# Mutating a minibinder against a DUF4143 domain-containing protein

Target, a DUF4143 domain-containing protein from Mycobacteriaceae (possibly one domain of it): MSAPASAITPGASAAAAVADHLGRFTYRWTNESELQQAIWSVLQSRFVAERERALSRRDRPDFIVDVDGVSVALEVKVAGARNAVLRQLGRYAEHDIVDAIVLASSRRVLAGGIPAAIHGKPVLAIYLGGLL

Starting design, a 67-residue minibinder: QEKIRVVIFEDEKGEPVVLAFKKSASREEIIKMMKEAGVSEEIQERVLKYVEENPDKDFLRVPDPKQ

Modelled complex:
């Protein structure tokens, strides 16, 4: 596996693959548990993934997705303040086993305000809203 | 109550749609979800028929008739 241009690191490539796959679908749900179940079903159609894998006593991403040996932490948010979300993602980024992070949010404002990297690890945010 | 069913199908434009709902959800609730997703009545009927024919499954991928 060569080390291409800066926009194509293994972590960035894996995050993009997860985000692209999730973003192809239109989702309908009534609560966060249903959205998480929908996302779990979509992930399993393409990737090896784990639900609720504890990285520590305090850090448990909704999903860890394996993309050719690259581990992507995927967090699903239907509510919450941006700063609280960023703190949570920052904690995930401190773990060596996390190579990249994807945030999937039903809130456009939350998805649009996420930095491209946290602690040097790529972060992609996607909006899972329906058609407007 | 706690059991969630997931249904994946393609809309009229061939774009994938994912519905997630409790197994206790009424037909009307499922129809409402599809209407909000912009799904045509023809596809709504096909999806509902498939769901009703497979009551024992928690994950359903509705076949594309153009397969």
């Amino acid at each position: 596996m060569s080390a291409p241009a800066s926009a194509i690191t293994p972590g960035a490539s894996a995050a993009a693959a997860v985000a692209d796959h999730l973003g192809r679908f239109t989702y309908r749900w009534t609560n966060e548990s249903e959205l998480q179940q929908a996302i779990w079903s979509v992930l399993q159609s393409r990737f090896v993934a784990e639900r609720e894998r504890a990285l520590s006593r305090r850090d448990r991403p909704d999903f860890i997705v394996d993309v050719d040996g690259v581990s992507v932490a995927l967090e699903v948010k239907v509510a919450g303040a941006r700063n609280a979300v960023l703190r949570q993602l920052g904690r995930y980024a401190e773990h060596d086993i996390v190579d990249a992070i994807v945030l999937a949010s039903s809130r456009r404002v939350l998805a649009g305000g996420i930095p491209a990297a946290i602690h040097g690890k790529p972060v992609l945010a996607i909006y899972l809203g329906g058609l407007l | 109550q706690e059991k969630i069913r997931v249904v994946i199908f393609e809309d009229e434009k061939g774009e994938p749609v994912v519905l997630a709902f409790k197994k206790s959800a009424s037909r009307e609730e499922i129809i409402k979800m599809m209407k909000e997703a912009g799904v045509s009545e023809e596809i709504q009927e096909r999806v509902l028929k498939y769901v009703e024919e497979n009551p024992d499954k928690d994950f359903l991928r509705v076949p594309d008739p153009k397969q």

The site is a short target strand, T26 to R28, with its flanking loops and a neighboring helix. The binder's second strand pairs with the target strand through backbone hydrogen bonds from P16, V18 and A20. Binder residues I4, V6 and F59 lie against the target helix, while the binder's first helix meets target R28 and W29.

All structures and binding outcomes here come from a prediction model, and none is measured at the bench. Each mutant is made from, and compared with, the working design, meaning the best one so far. Mutations always refer to the binder.

## 1. M33Q

Computed binding goes down with M33Q. In the binder's first helix, M33 rests against target R28 and W29, whereas glutamine reaches only R28. A polar amide is probably a poorer partner than methionine for the tryptophan ring. The starting design remains the working design.

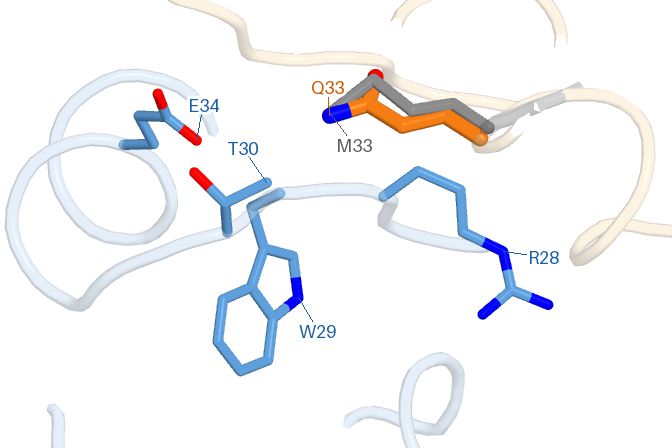
M33Q near target R28, W29, T30 and E34, with the old side chain in gray, the new one in orange and target residues in blue. Each close-up shows one of several predicted models, with close polar atoms joined by dashes; the discussion ignores those that don't recur across predictions.

## 2. V17L/V18I/L19K/F21V

With V17L/V18I/L19K/F21V, computed binding drops sharply, and the model cannot place the binder reliably. All four mutations lie in the pairing strand. In the working design, V18 touches target F25, Y27, A38 and V42, and L19 leans on target R28, while V17 and F21 only graze the target. Extra bulk at 18 or a positive charge beside the arginine could disturb the pairing, but this mutant cannot separate them. It is discarded.

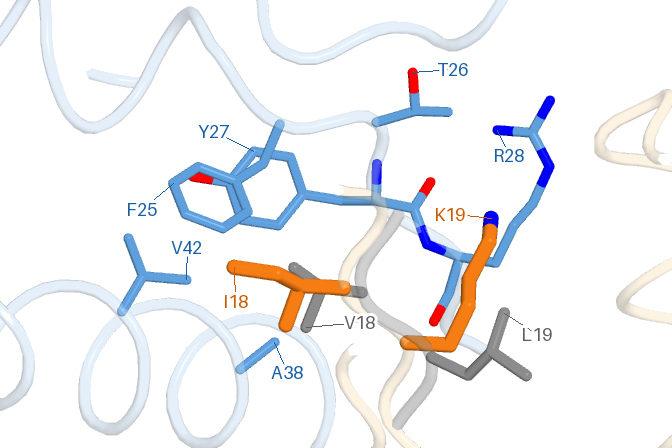
V18I and L19K, laid onto the earlier design's pose, with target F25 to R28, A38 and V42.

## 3. P16R/F21V/A37D/F59L

P16R/F21V/A37D/F59L lowers computed binding. R16 keeps proline's contact with target F25 and its backbone bond to target T26, and V21 is as marginal as F21. D37 gains a salt bridge to target R28, while L59 only brushes target S41. The new charge pair is not enough to carry the set, and none of the four is kept.

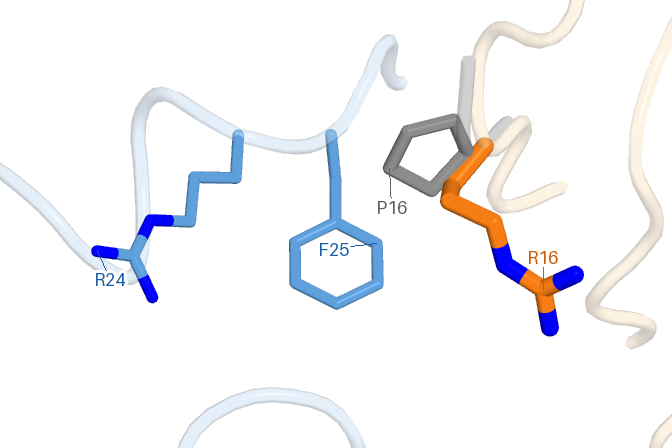
P16R beside target R24 and F25.

## 4. V18A/E29K/K32A/V51I

Computed binding goes up for V18A/E29K/K32A/V51I. Only position 18 contacts the target. Alanine keeps the backbone bonds to target T26 and R28 and the contact with Y27, but gives up target F25, A38 and V42. Binder I8 now reaches target F25, and binder M33 leaves target R28 and W29 to join binder E36 against target L132.

A smaller side chain may let the binder settle differently, although the three helix mutations could contribute through the fold or surface charge. The whole set enters the working design.

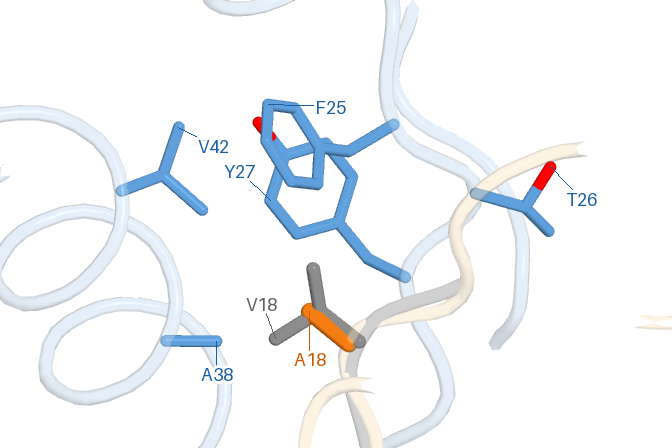
V18A among target F25, T26, Y27, A38 and V42.

## 5. D64S

D64S sends computed binding down by a large margin. Neither residue holds a lasting contact with the target from this loop near the binder's C-terminus. Elsewhere, binder M33 moves from target L132 back to R28, and binder E36 gains a backbone hydrogen bond to that arginine. These shifts do not readily explain so large a loss; aspartate may support the binder's own structure or charge balance. D64 stays.

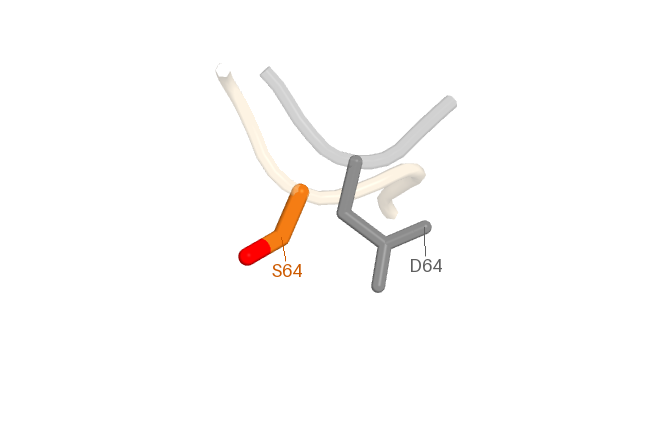
D64S, with no target residue close enough to be drawn.

## 6. P16N

For P16N, computed binding falls. Asparagine preserves the contact with target F25 and the backbone bond to T26, and adds a hydrogen bond to the backbone of target R24. Binder M33 again trades target L132 for R28. Proline's rigid ring may shape the start of the pairing strand in a way that outweighs an extra polar contact. P16 is retained.

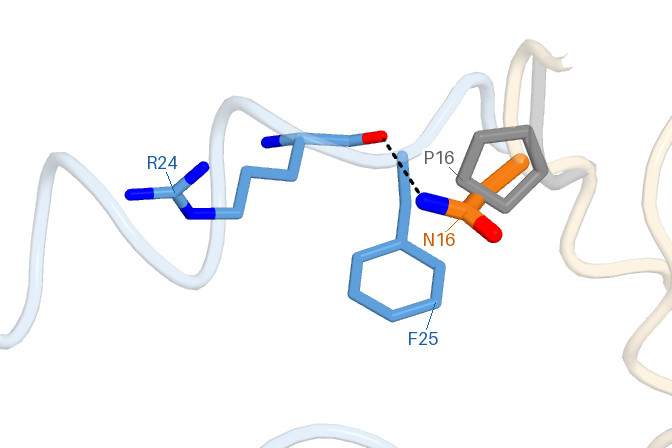
P16N next to target R24 and F25.

## 7. P16L/L19F/A20R/F21Y

P16L/L19F/A20R/F21Y brings a steep fall in computed binding and leaves the binder's position uncertain. Every mutation enlarges a residue of the pairing strand. A20 normally bonds to the backbone of target R28 with its methyl group against target E34. Arginine could in principle pair with that glutamate, but may have no room to do so. The cause is not isolated, and the working design is unchanged.

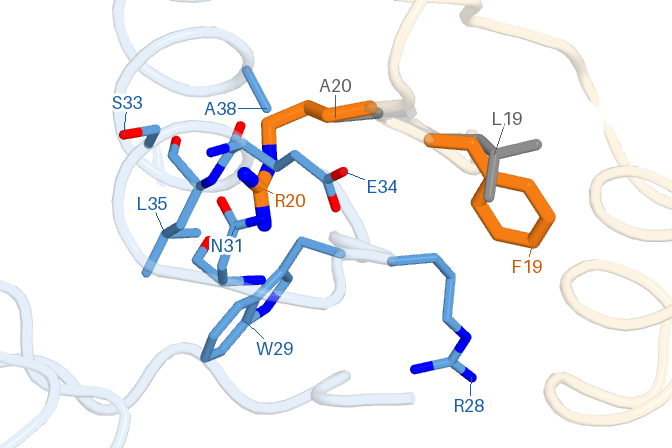
A20R and L19F, laid onto the earlier design's pose, near target R28, W29, E34 and A38.

## 8. Y50E

Y50E raises computed binding. Position 50 is in the binder's second helix, where neither tyrosine nor glutamate stays in touch with the target, so the contacts offer no explanation. Glutamate suits helices and might pair with nearby binder residues such as R46, but that is conjecture. E50 joins the working design.

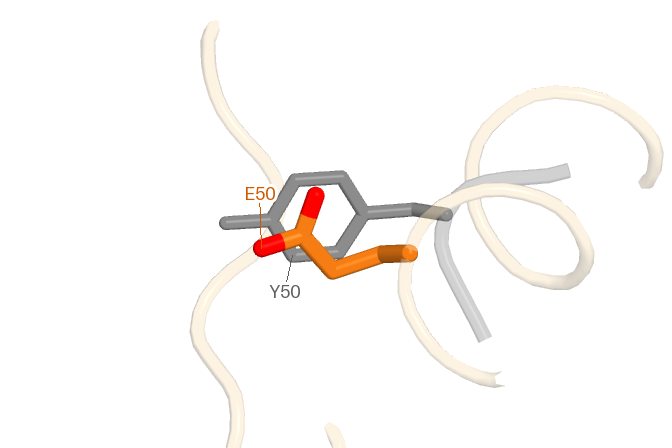
Y50E, with no target residue near enough to appear.

## 9. A18I/M33I/I51V/F59N

Computed binding goes far down with A18I/M33I/I51V/F59N. I18 keeps the strand pairing and adds contact with target A38, but binder I8 loses target F25. I33 makes only glancing contact with target L132, N59 replaces a ring contact on target S41 with a hydrogen bond, and position 51 remains off the interface. Looser nonpolar packing is a plausible cause, though no single mutation can be blamed. The mutant is dropped.

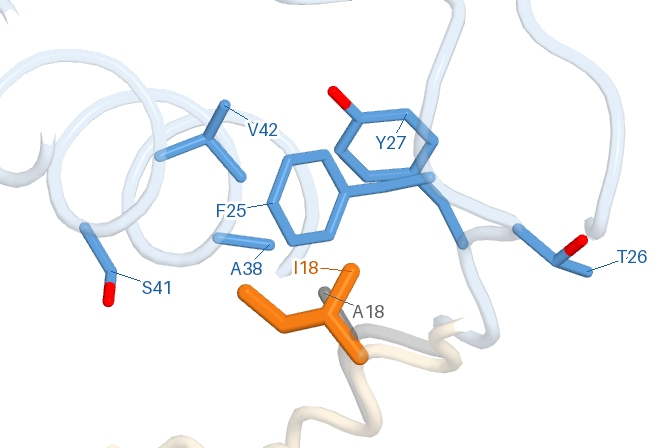
A18I facing target F25, Y27, A38, S41 and V42.

## 10. F59L

With F59L alone, computed binding goes up. Leucine, on the binder's third strand, sits against target S41 just as phenylalanine does. The smaller aliphatic side chain may fit this helix surface more comfortably. The same mutation is part of mutant 3, which suggests that its companions or the earlier background account for that loss. L59 is carried forward.

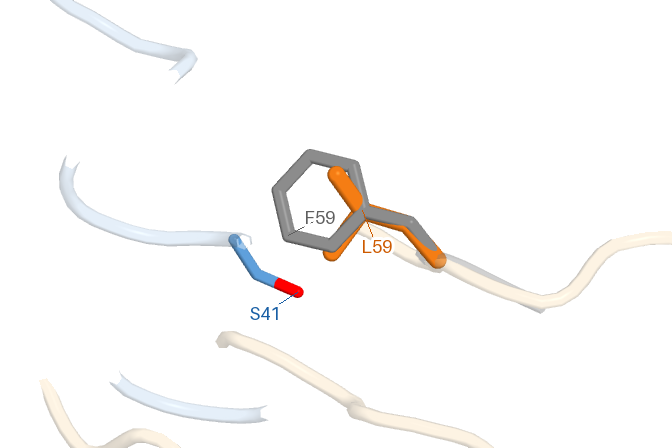
F59L against target S41.

## 11. V6I/A20R/F21Y/L59Y

V6I/A20R/F21Y/L59Y cuts computed binding heavily, and no dependable bound arrangement emerges. In the working design, V6 lies against target Q37, A38 and S41, A20 against target E34, and L59 against target S41. Enlarging all three may hold the binder's sheet away from the target helix. A20R/F21Y also appears in mutant 7, making that pair a suspect. Nothing is kept.

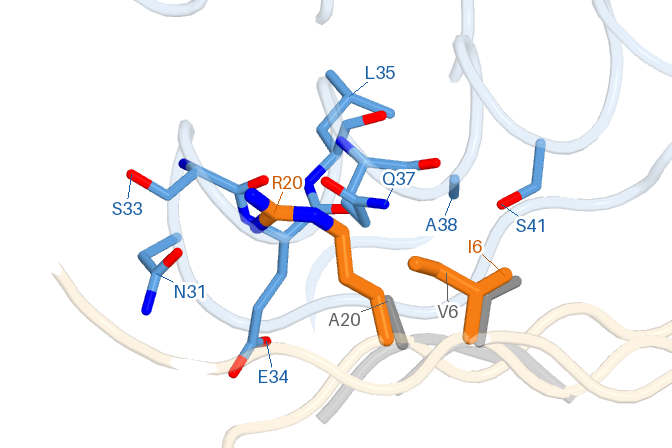
V6I and A20R, laid onto the earlier design's pose, along target S33, E34, Q37, A38 and S41.

## 12. A20F

A large drop in computed binding follows A20F, and the model again finds no convincing placement. Alanine fits against target E34 while its backbone bonds to target R28. A phenyl ring probably cannot occupy that space without prying the strands apart. Crowding would also fit both mutants containing A20R. A20 stays.

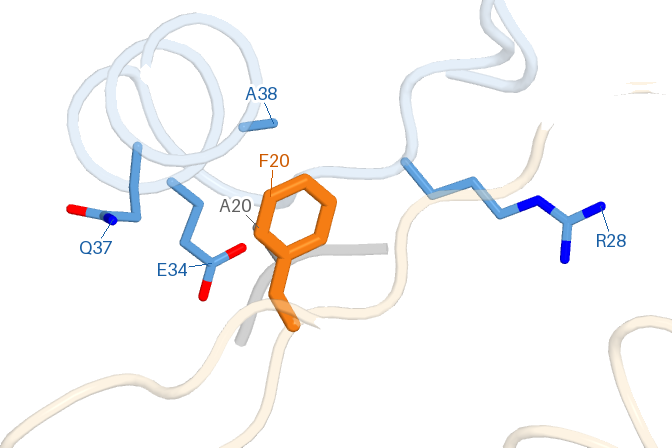
A20F near target R28, E34, Q37 and A38.

## 13. L19K

Under L19K, computed binding plunges and the bound position becomes unreliable. Leucine offers a nonpolar surface to target R28, whereas lysine would put a positive charge beside a positive arginine. Both repulsion and lost packing are plausible. This mutation alone could account for the result of mutant 2. L19 is retained.

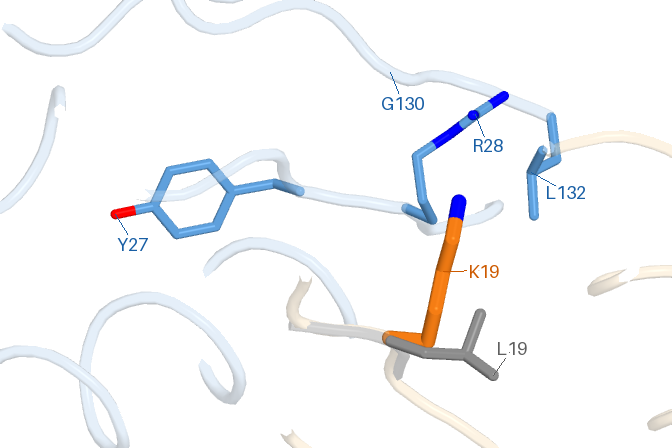
L19K, laid onto the earlier design's pose, with target Y27, R28, G130 and L132.

## 14. A18V/K29E/D58P/L59F

A18V/K29E/D58P/L59F takes computed binding sharply down. Three mutations restore starting residues, and D58P adds a loop proline that, like residue 29, lies off the interface. V18 regains target F25 and A38, and F59 still meets target S41. Binder M33 regains target R28 and W29, and binder K22 forms a backbone hydrogen bond to target E34.

However, binder I8 loses target F25, as in mutant 9, which suggests that a larger residue at 18 displaces it. Undoing F59L or constraining the loop may also cost something. The working design stands.

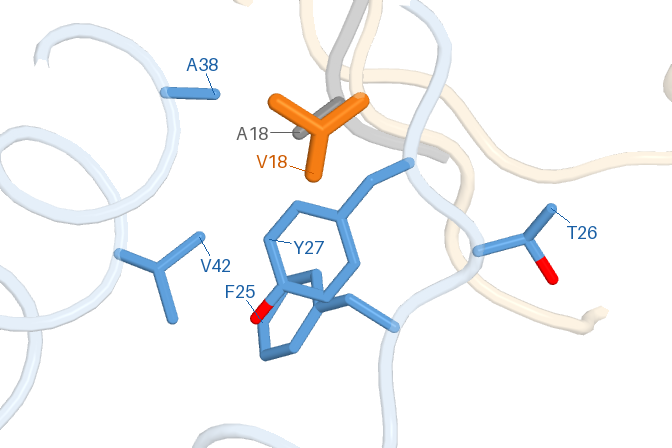
A18V with target F25, T26, Y27, A38 and V42.

## 15. L19Q

Computed binding is far lower with L19Q. Glutamine still touches target R28, but binder M33 and E36 both lose target L132. Because glutamine is neutral, charge repulsion cannot be the whole story at 19. More likely, leucine organizes a nonpolar patch that holds the binder's first helix against the target. L19 stays.

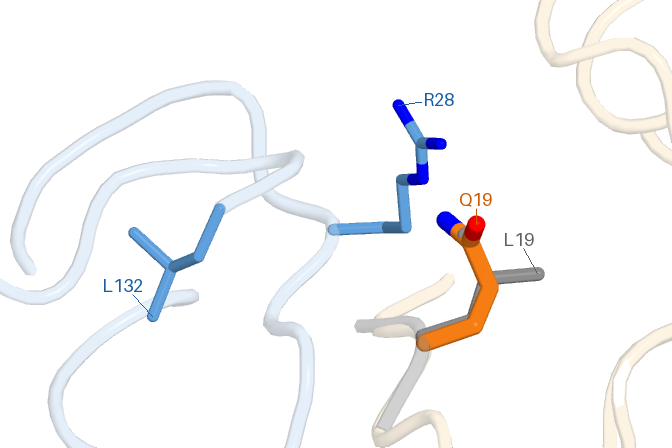
L19Q beside target R28 and L132.

## 16. P16S/A18L/L19D/A37E

With P16S/A18L/L19D/A37E, computed binding falls steeply, and the model settles on no trustworthy complex. L19 and A37 both lie against target R28, so acids there might seem complementary. Yet the set also removes the proline, enlarges residue 18 and strips the nonpolar side chain from 19. Any of these could outweigh a charge attraction, and the mutant is discarded.

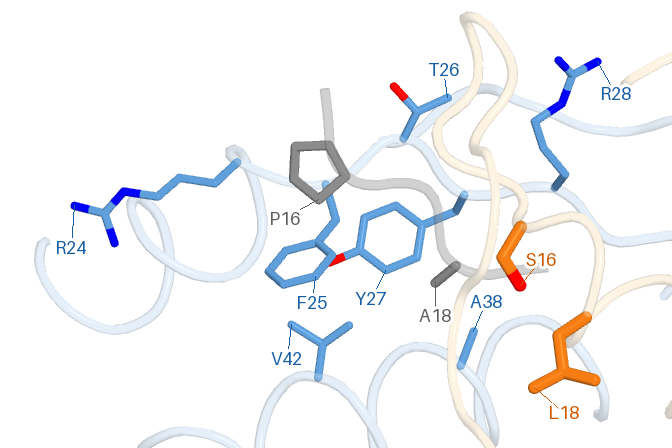
A18L and P16S, laid onto the earlier design's pose, with target R24 to R28, A38 and V42.

## The final design

The best design overall is mutant 10, which carries V18A/E29K/K32A/Y50E/V51I/F59L. Its computed binding is far above that of the starting design, and its interface is predicted with confidence.

Final sequence: QEKIRVVIFEDEKGEPVALAFKKSASREKIIAMMKEAGVSEEIQERVLKEIEENPDKDLLRVPDPKQ

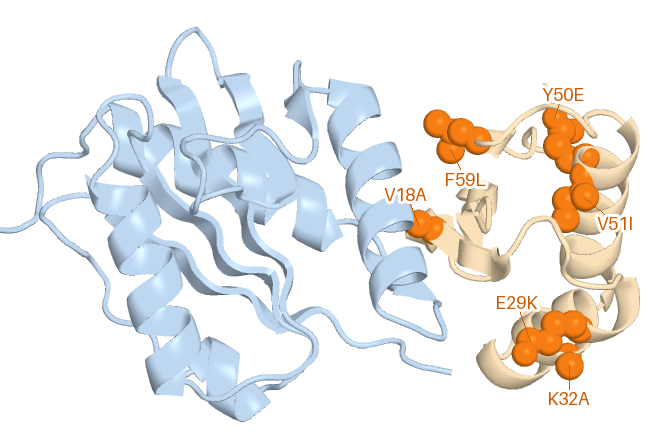
The whole final complex, with the target in pale blue, the binder in pale orange and side chains that differ from the start as orange spheres.

## What this target wants from a binder

The predictions favor a binder strand that pairs with the backbone of target T26 and R28 through positions 16, 18 and 20. They prefer proline at 16 beside target F25, leucine at 19 against target R28, and alanine at 20 against target E34. Alanine also appears best at 18, though it is never tested alone.

Around that strand, the favored side chains are mostly nonpolar. Binder I4, V6 and L59 cover the target helix from S33 to S41, with leucine preferred to phenylalanine at 59. Binder I8 meets target F25, A37 meets target R28, and M33 and E36 meet target L132. Away from the interface, the predictions favor E50 and D64 for reasons the contacts do not reveal.

They disfavor bulk at 20, polar or charged residues at 19, glutamine at 33 and, less certainly, larger residues at 18. The side chains that add a hydrogen bond or salt bridge here all occur in mutants with lower computed binding, so close nonpolar fit around an undisturbed strand pairing looks like the better guide.